Engineer: Which surface does this antibody Fv cover? Its target is a GNAT family N-acetyltransferase from Bacillota.

Target sequence: MVTISFKADENRSIALDENIEIGECTYQVSDGIWVINHTFVEPEYGGQGIAKQLVDNIIWQAREANTKVSATCSYAINLFNKTDDYNDVLIDD

Starting design: VH: QVQLVQSGAEVKKPGASVKVSCKGSGYTSTEYYMHWVRQAPGQRLEWIGEIDSDGSDAKYNQKFKGRVTLTVDISASTAYMELSSLRSEDTAVYYCARNDSDDKDFIWGQGTLVTVSS VL: DVVMTQSPLSLPVTPGEPASISCRSSQSFVGKLALESFNWYLQKPGQSPQLLIYGASNRASGVPDRFSGSGSGTDFTLKISRVEAEDVGVYYCMQLVKYPDTFGQGTKVEIK

Here is the predicted structure of the unmutated complex.
């Protein structure tokens, strides 16, 4: 069973299968903004929606911290551009 | 290296359906959106729709009025596009293309020619 | 639908000369990650499209530095500083910000 955890000191969400890290989503802090720059899931765990869960956990943390989010990784950009679900935390141009 | 290999050319009559496959291979991120795009002879590229890698989130160009269905077979690493109620105007090369979670490039399949003739 | 309008539609060039292609969108892409989802592709004869520029201004992997992209809002430009014979083909702009994703008409670049 895969679980999602947040590593605030490392600026990332991680996915764990019985304490084995099998995926991550990372961000950089730039001018107080969280810029998602990397999303990775081990190939064996692909196709299970884990990448979206990793991103959504960072979004949840940003909402709690009243922090804006941006992205440079293509997965996150595609996810964010096509819905209004993240508009409350996405930074404007 | 990631490759997208599509099924071979198809010849269909109006009113039939076609199902094009797109098989991914290589070592890349497993989380992605698969896009489907077509190009009729002498025309611009036209977006058909997209589906995420686990098949749970599909979006379609309304132009196709529910004639298109996108699916994924996760165990086979294969995406499918099915277009029903074919018309002569659907004659085109159909491409799959994907973005990776870490890759800013789109990777395109080789294209599948679908010819609809009466 | 967002309409992407390219100009010119046909661009005969002399090798070594600069070339410029414009793309105008029918809607301004303000807010969200709009610039990150504006791309240029080259489709060489008989081939699948290949990515040249992503995010309006970033060269894709392996793309020579003679290619550059710029623009914001509704107006975008692809420039080739010195055209080479291998640059012939049809260039497309694309927006991936609003459903449905849409492409420009294409600009055919050819040696005159």
């Amino acid at each position: 069973m895969v679980t999602i955890s947040f590593k605030a000191d490392e600026n990332r969400s991680i996915a764990l299968d019985e304490n084995i890290e099998i995926g991550e989503c990372t961000y950089q802090v730039s001018d107080g903004i969280w810029v998602i720059n990397h999303t990775f899931v081990e190939p064996e765990y692909g196709g299970q929606g884990i990448a979206k869960q990793l991103v959504d956990n960072i979004i949840w943390q940003a909402r709690e911290a009243n922090t804006k989010v941006s992205a440079t990784c293509s997965y996150a950009i595609n996810l964010f551009n096509k819905t209004d679900d993240y508009n409350d935390v996405l930074i404007d141009d | 290296q990631v490759q997208l290999v599509q099924s071979g050319a198809e010849v269909k009559k109006p009113g039939a359906s076609v199902k094009v496959s797109c098989k991914g291979s290589g070592y890349t991120s497993t989380e992605y959106y698969m896009h489907w795009v077509r190009q009729a002879p002498g025309q611009r590229l036209e977006w058909i729709g997209e589906i995420d890698s686990d098949g749970s989130d599909a979006k379609y160009n309304q132009k196709f009025k529910g004639r298109v269905t996108l699916t994924v077979d996760i165990s086979a690493s294969t995406a499918y596009m099915e277009l029903s109620s074919l018309r002569s105007e659907d004659t085109a090369v159909y491409y799959c293309a994907r973005n990776d979670s870490d890759d800013k490039d789109f990777i395109w399949g080789q294209g599948t020619l679908v010819t609809v003739s009466s | 639908d967002v309409v992407m309008t390219q100009s010119p539609l046909s661009l005969p060039v002399t090798p070594g000369e600069p070339a410029s292609i414009s793309c105008r969108s029918s809607q301004s892409f303000v807010g969200k990650l709009a610039l990150e989802s504006f791309n240029w592709y080259l489709q060489k004869p008989g081939q699948s499209p290949q990515l040249l520029i992503y995010g309006a201004s970033n060269r894709a992997s392996g793309v020579p530095d003679r290619f550059s992209g710029s623009g914001s809002g509704t107006d975008f430009t692809l420039k080739i500083s010195r055209v080479e014979a291998e640059d012939v083909g049809v260039y497309y702009c694309m927006q991936l910000v609003k459903y449905p994703d849409t492409f420009g008409q294409g600009t055919k670049v050819e040696i005159k």

Analyst: VH lies across the target's H38 to V41 strand and the glycine-rich loop after it. Both chains meet the helix from S74 to K82, and VL reaches the terminal D93. All structures and binding effects here are computed predictions, not laboratory measurements. Numbering is sequential along each chain, and contact partners belong to the target unless marked VH or VL. Each variant is compared with its parent, the best design so far.

Engineer: What does D to Q at VH position 102 do? The aspartate rests against H38 and hydrogen-bonds to it.

Analyst: It is predicted to be tolerated, and the parent stays. Glutamine leaves H38 and only grazes T72, so that bond seems dispensable here.

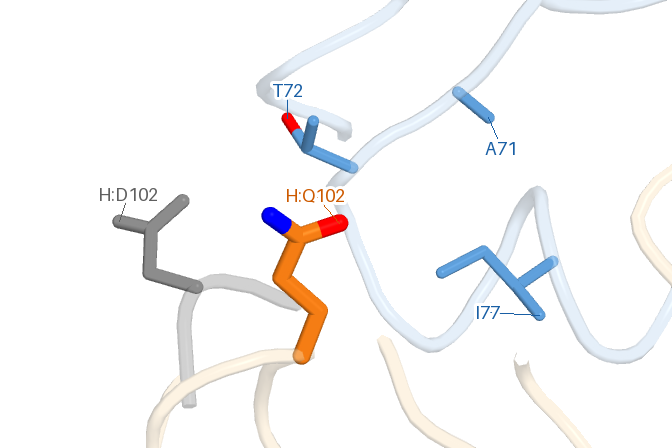
D to Q at VH position 102 near target A71, T72 and I77, with the old side chain gray, the new one orange and target residues blue. The close-ups each come from a single predicted structure, whose polar contacts are dashed; some don't hold up in repeat predictions, and the text doesn't count them.

Engineer: And Y to F at VH position 33 with N to L at VH position 99? The tyrosine contacts Y75 and N78, the asparagine S74.

Analyst: The pair ranks level with the parent and is not kept. Both positions retain their partners, and phenylalanine adds L79. A backbone bond to Y75 appears as one to S74 disappears, perhaps an even trade.

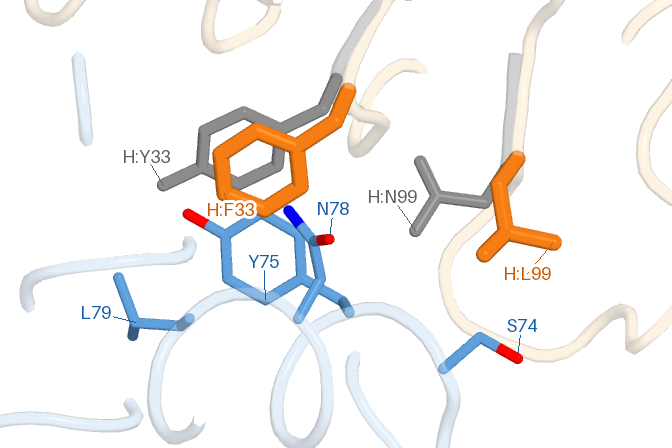
Y to F at VH position 33 and N to L at VH position 99, with target S74, Y75, N78 and L79.

Engineer: What about D to E at VH position 103 with K to S at VL position 32? The aspartate's backbone bonds to S74. The lysine bonds to the N81 and T83 backbones and forms a salt bridge with D84.

Analyst: This variant scores far above the parent and replaces it. Glutamate has no stable contact, but serine bonds to D93 through backbone and side chain. VL L33 gains A71 and L90, and VL V97 gains N81. A short polar residue may let CDR-L1 settle closer, though neither mutation is isolated.

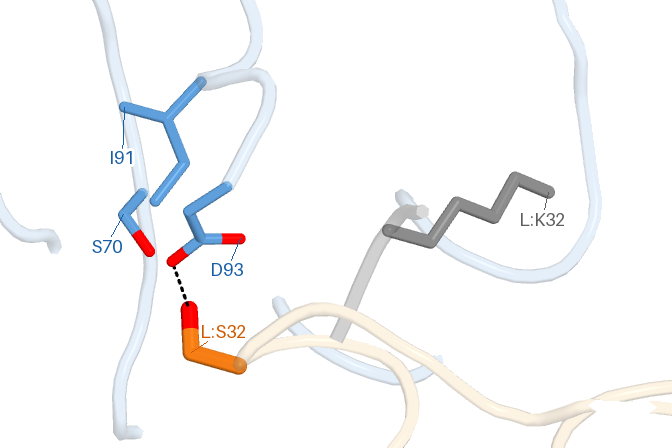
K to S at VL position 32, with target S70, I91 and D93.

Engineer: VH K104 now bonds to the T72 backbone. How does K to T at position 104 fare?

Analyst: It ranks far lower. Threonine makes no lasting contact, probably because it is too short to reach that backbone.

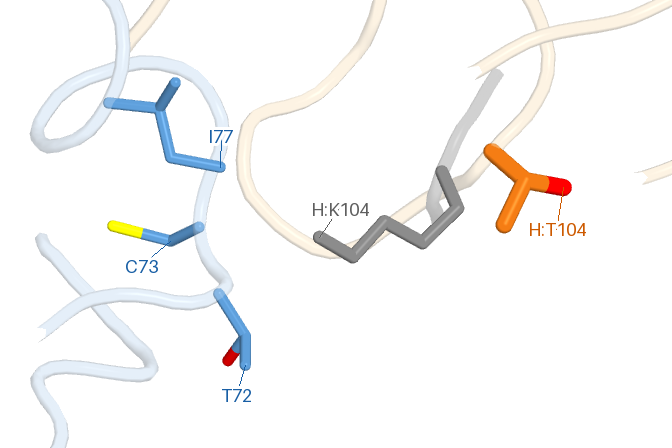
K to T at VH position 104, with target T72, C73 and I77.

Engineer: Take D to N at VH position 54 with V to W at VL position 97. The aspartate touches G47 and bonds to the G49 backbone, while the valine meets N81.

Analyst: Together they score below the parent. Both new residues merely skim the target, and VL S32 loses its side-chain bond to D93. The bulky tryptophan might disturb CDR-L1, but either mutation could be responsible.

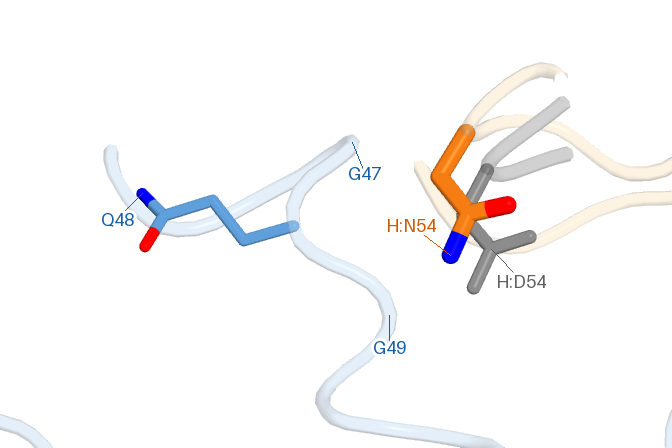
D to N at VH position 54, with target G47, Q48 and G49.

Engineer: VH S29 has no steady partner. What happens with S to P at position 29?

Analyst: It is predicted to be advantageous and is carried forward. Proline lies against F40, and its backbone bonds to H38. VH E31 gains F40 and a bond to V41, while VH D54 gains a backbone bond to G47. Proline's rigidity plausibly holds CDR-H1 in a shape that matches the strand.

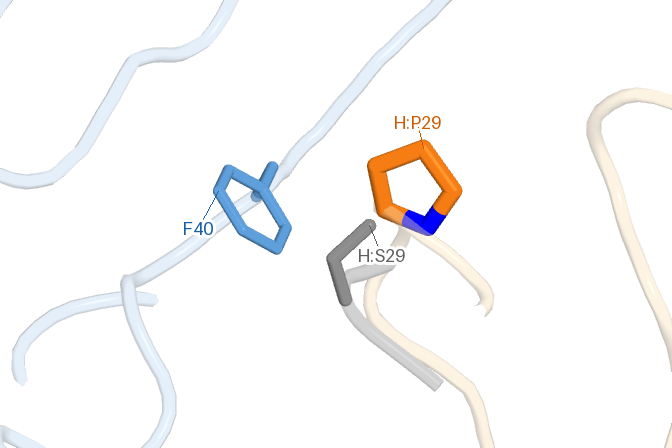
S to P at VH position 29, with target F40.

Engineer: And G to Y at VL position 31, where glycine just brushes D93?

Analyst: That ranks far lower. The tyrosine's backbone bonds to D93, but VL S32 loses its side-chain bond there and VH P29 leaves F40. The loop may need glycine's small size or backbone freedom.

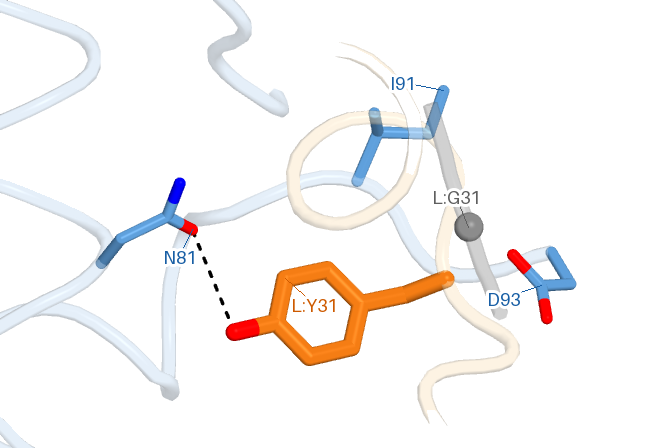
G to Y at VL position 31, with target N81, I91 and D93.

Engineer: What of S to V at VH position 101 with K to W at VH position 104? The serine's backbone bonds to S74, and the lysine bonds to T72.

Analyst: The combination is predicted to be severely damaging. Neither replacement holds a contact, and VH D102 loses H38. As with threonine, losing lysine's long, flexible donor may matter, although valine could contribute.

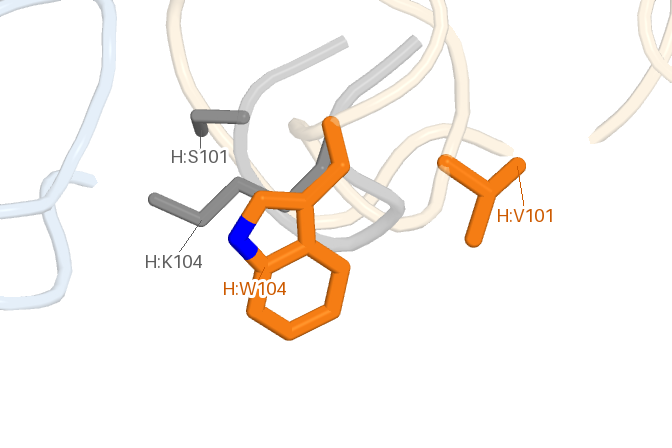
S to V at VH position 101 and K to W at VH position 104, with no target residue close enough to draw.

Engineer: VL A34 only grazes N81. How about A to D at position 34?

Analyst: It scores far below the parent. Aspartate grazes N81 too, so local contacts explain little. VL V97 loses N81 and VH P29 loses its H38 bond, suggesting a wider shift in the pose.

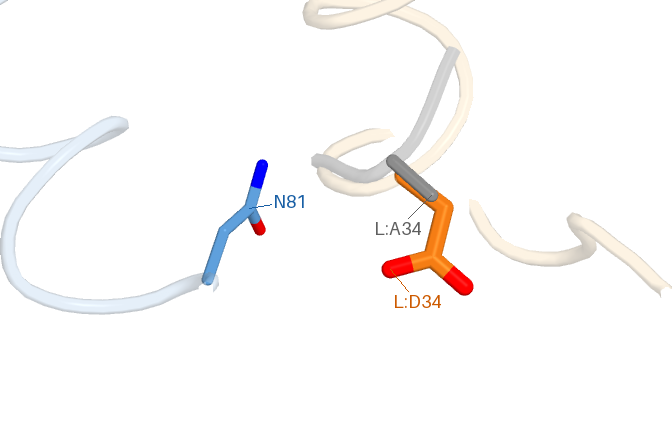
A to D at VL position 34, with target N81.

Engineer: Consider D to R at VH position 54 with S to N at VL position 32. The aspartate lies on G46 and G47, sharing a backbone bond with G47, and the serine holds D93.

Analyst: This variant ranks far lower. Its pose is too uncertain to assign contacts. Both replacements are larger and might crowd their sites, but that is conjecture.

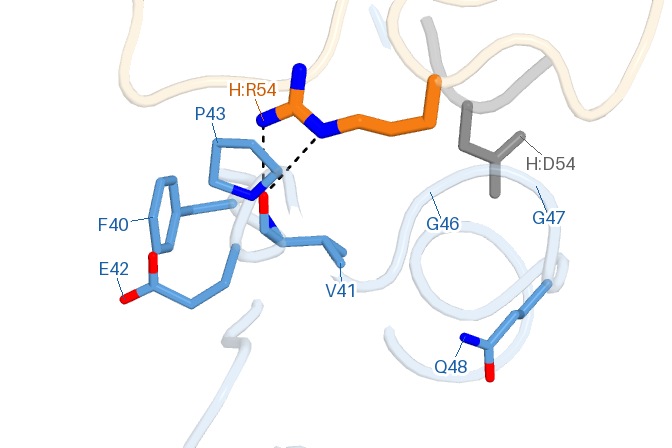
D to R at VH position 54, with target residues including V41, P43, G46 and G47.

Engineer: What follows from N to Q at VH position 99? In this parent the asparagine hardly reaches S74.

Analyst: The mutation is predicted to be damaging. Glutamine sits against S74, but VH P29 loses its H38 bond and VH framework residue I74 leaves P43. The extra length may gain local contact at the expense of fit elsewhere.

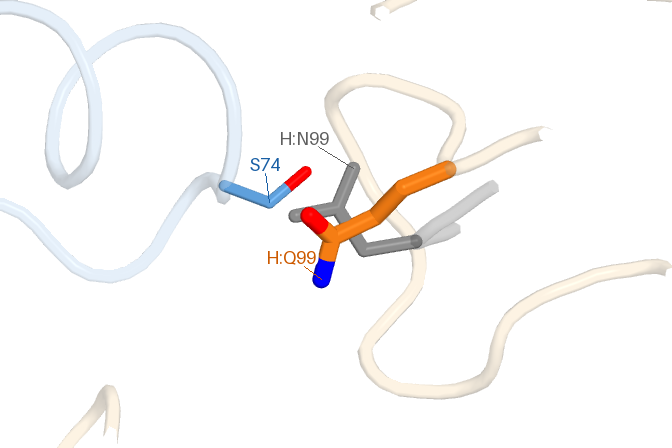
N to Q at VH position 99, with target S74.

Engineer: And Y to F at VH position 33 with L to F at VL position 96? The tyrosine contacts Y75 and N78, and the leucine lightly touches N78 and K82.

Analyst: They score far below the parent. Local contacts change little, yet VL S32 loses its bonds to D93 and VH D102 its bond to H38. Since VH F33 is tolerated in the earlier pair, suspicion falls on the VL ring, though the parents differ.

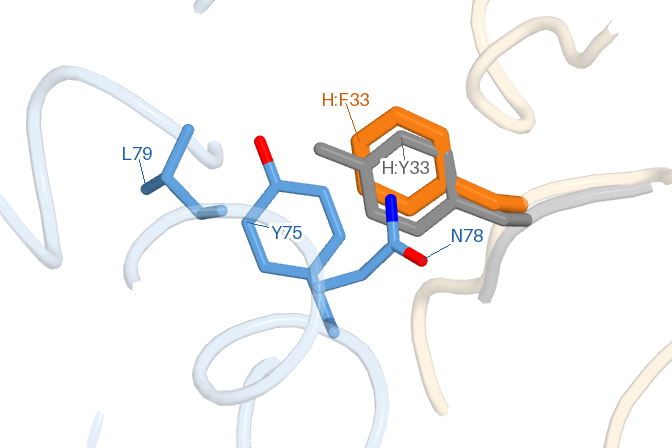
Y to F at VH position 33, with target Y75, N78 and L79.

Engineer: VL L33 nestles against A71 and L90, with a backbone bond to N81. What does L to V at position 33 do?

Analyst: It ranks lower. Valine touches I77 instead, and the VL S32 side chain releases D93. Valine is probably too short to span this hydrophobic patch.

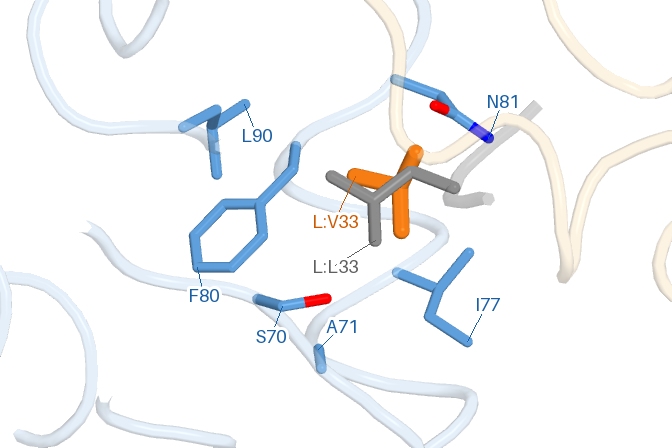
L to V at VL position 33, with target A71, I77, F80, N81 and L90.

Engineer: What about D to Y at VH position 54 alone, where aspartate rests on G46 and G47?

Analyst: It is predicted to be strongly damaging. Tyrosine contacts V41, P43 and G46 and bonds to the V41 backbone, but the G47 bond goes, and VH E31 loses F40 and V41. The ring appears to displace a useful neighbor.

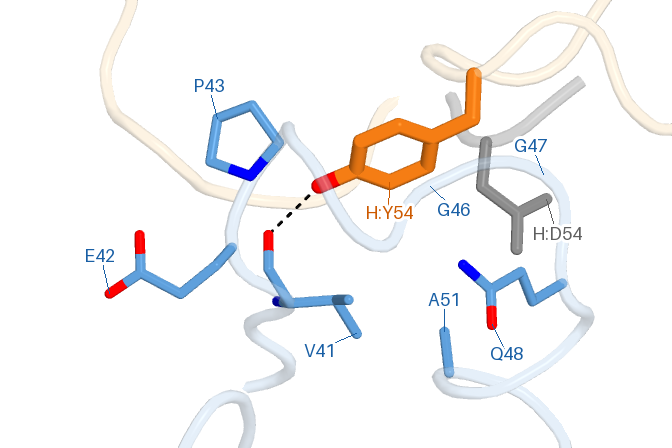
D to Y at VH position 54, with target V41, P43, G46 and G47.

Engineer: VH Y27 leans on F40. How does Y to N at position 27 compare?

Analyst: It scores about the same, so the parent stays. Asparagine has no stable contact, which suggests this aromatic pairing contributes little.

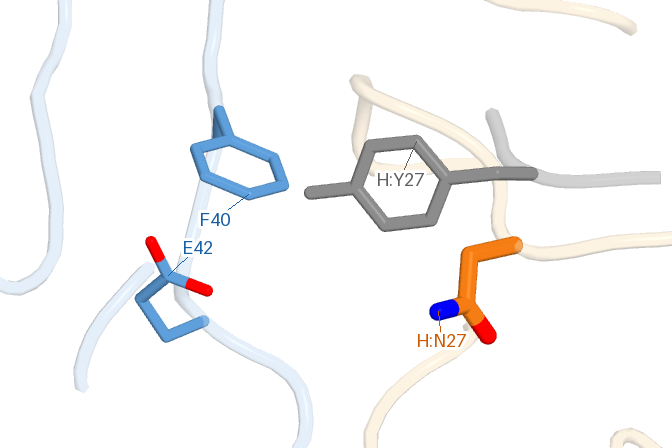
Y to N at VH position 27, with target F40 and E42.

Engineer: And L to W at VL position 33, replacing the leucine that meets A71, L90 and N81?

Analyst: That ranks far lower. Tryptophan contacts F80 and L90 but gives up A71 and the N81 bond, and VL V97 leaves N81. Taken with valine, this implies that shape matters as well as hydrophobicity.

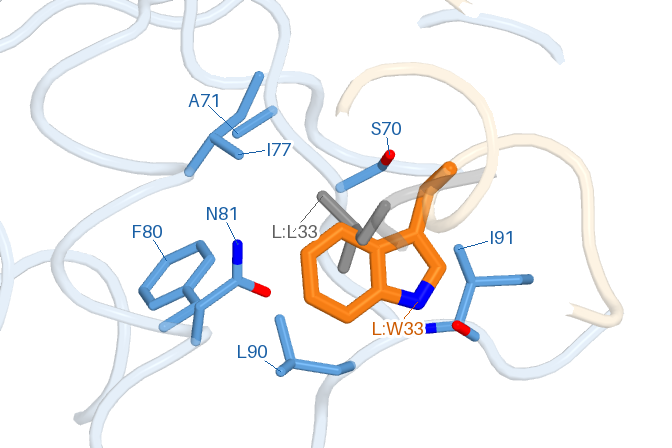
L to W at VL position 33, with target A71, I77, F80, N81 and L90.

Engineer: Take E to S at VH position 31 with D to L at VH position 54. The glutamate contacts T39, F40, V41, A51 and Y75, bonding to the T39 and V41 backbones. The aspartate sits on G46 and G47.

Analyst: The pair scores far below the parent. Serine retains only T39 and Y75, while leucine touches V41 and G46 and keeps the G47 bond. Losing glutamate's reach is a plausible cause, but every variant altering VH D54 also falls behind.

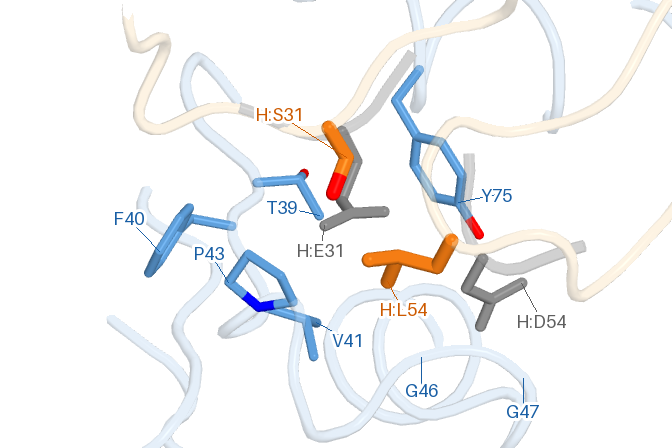
E to S at VH position 31 and D to L at VH position 54, with target T39, V41, G46, G47 and Y75.

Engineer: VL E36 lies against I77. What happens with E to A at position 36?

Analyst: It ranks higher and becomes the parent. Alanine keeps I77, and VH E103 now contacts C73 and bonds to S74, although some other VH contacts with F40, V41 and S74 lapse. Removing a charge beside hydrophobic I77 probably helps, and may let the VH glutamate approach with less repulsion.

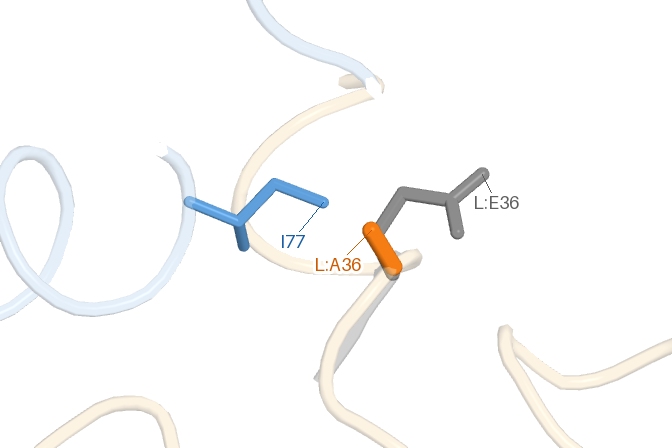
E to A at VL position 36, with target I77.

Engineer: Which design is best overall?

Analyst: That one, which ranks far higher than the start and has a confidently predicted interface. VH carries S to P at position 29 and D to E at position 103. VL carries K to S at position 32 and E to A at position 36.

Final design: VH: QVQLVQSGAEVKKPGASVKVSCKGSGYTPTEYYMHWVRQAPGQRLEWIGEIDSDGSDAKYNQKFKGRVTLTVDISASTAYMELSSLRSEDTAVYYCARNDSDEKDFIWGQGTLVTVSS VL: DVVMTQSPLSLPVTPGEPASISCRSSQSFVGSLALASFNWYLQKPGQSPQLLIYGASNRASGVPDRFSGSGSGTDFTLKISRVEAEDVGVYYCMQLVKYPDTFGQGTKVEIK

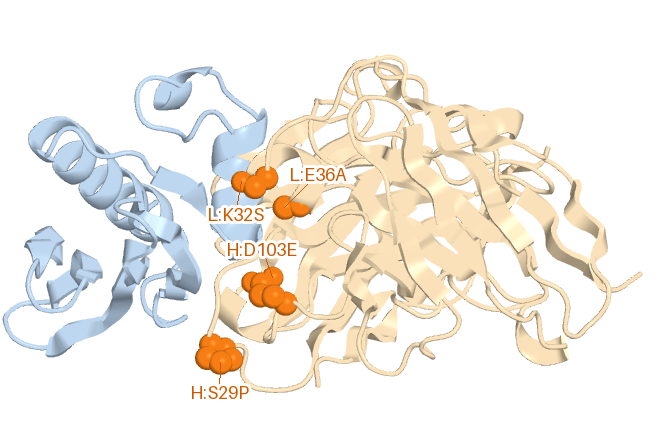
The final complex, with the target pale blue, the binder pale orange and side chains that differ from the start as orange spheres.

Engineer: So what does this target want from a binder?

Analyst: Along the target's strand and glycine-rich loop, the predictions favor bonds to its backbone, supported by rigid VH P29, long VH E31 and compact VH D54. Around the helix, the favored design places aromatic VH Y33 on Y75 and N78, VH E103 at S74, and acidic VH E50 and VL D101 beside K82, though those salt bridges are never varied. In CDR-L1, the predictions favor glycine at 31, a small hydroxyl at 32 for D93, leucine at 33 for the hydrophobic patch, and small, uncharged alanine at 36.

They disfavor bulky rings at VH 54, VL 31 and VL 33, a shorter side chain at VL 33, aspartate at VL 34, glutamine at VH 99, and replacing VH K104. Above all, they argue against mutations that add a local contact while loosening CDR-L1 from D93.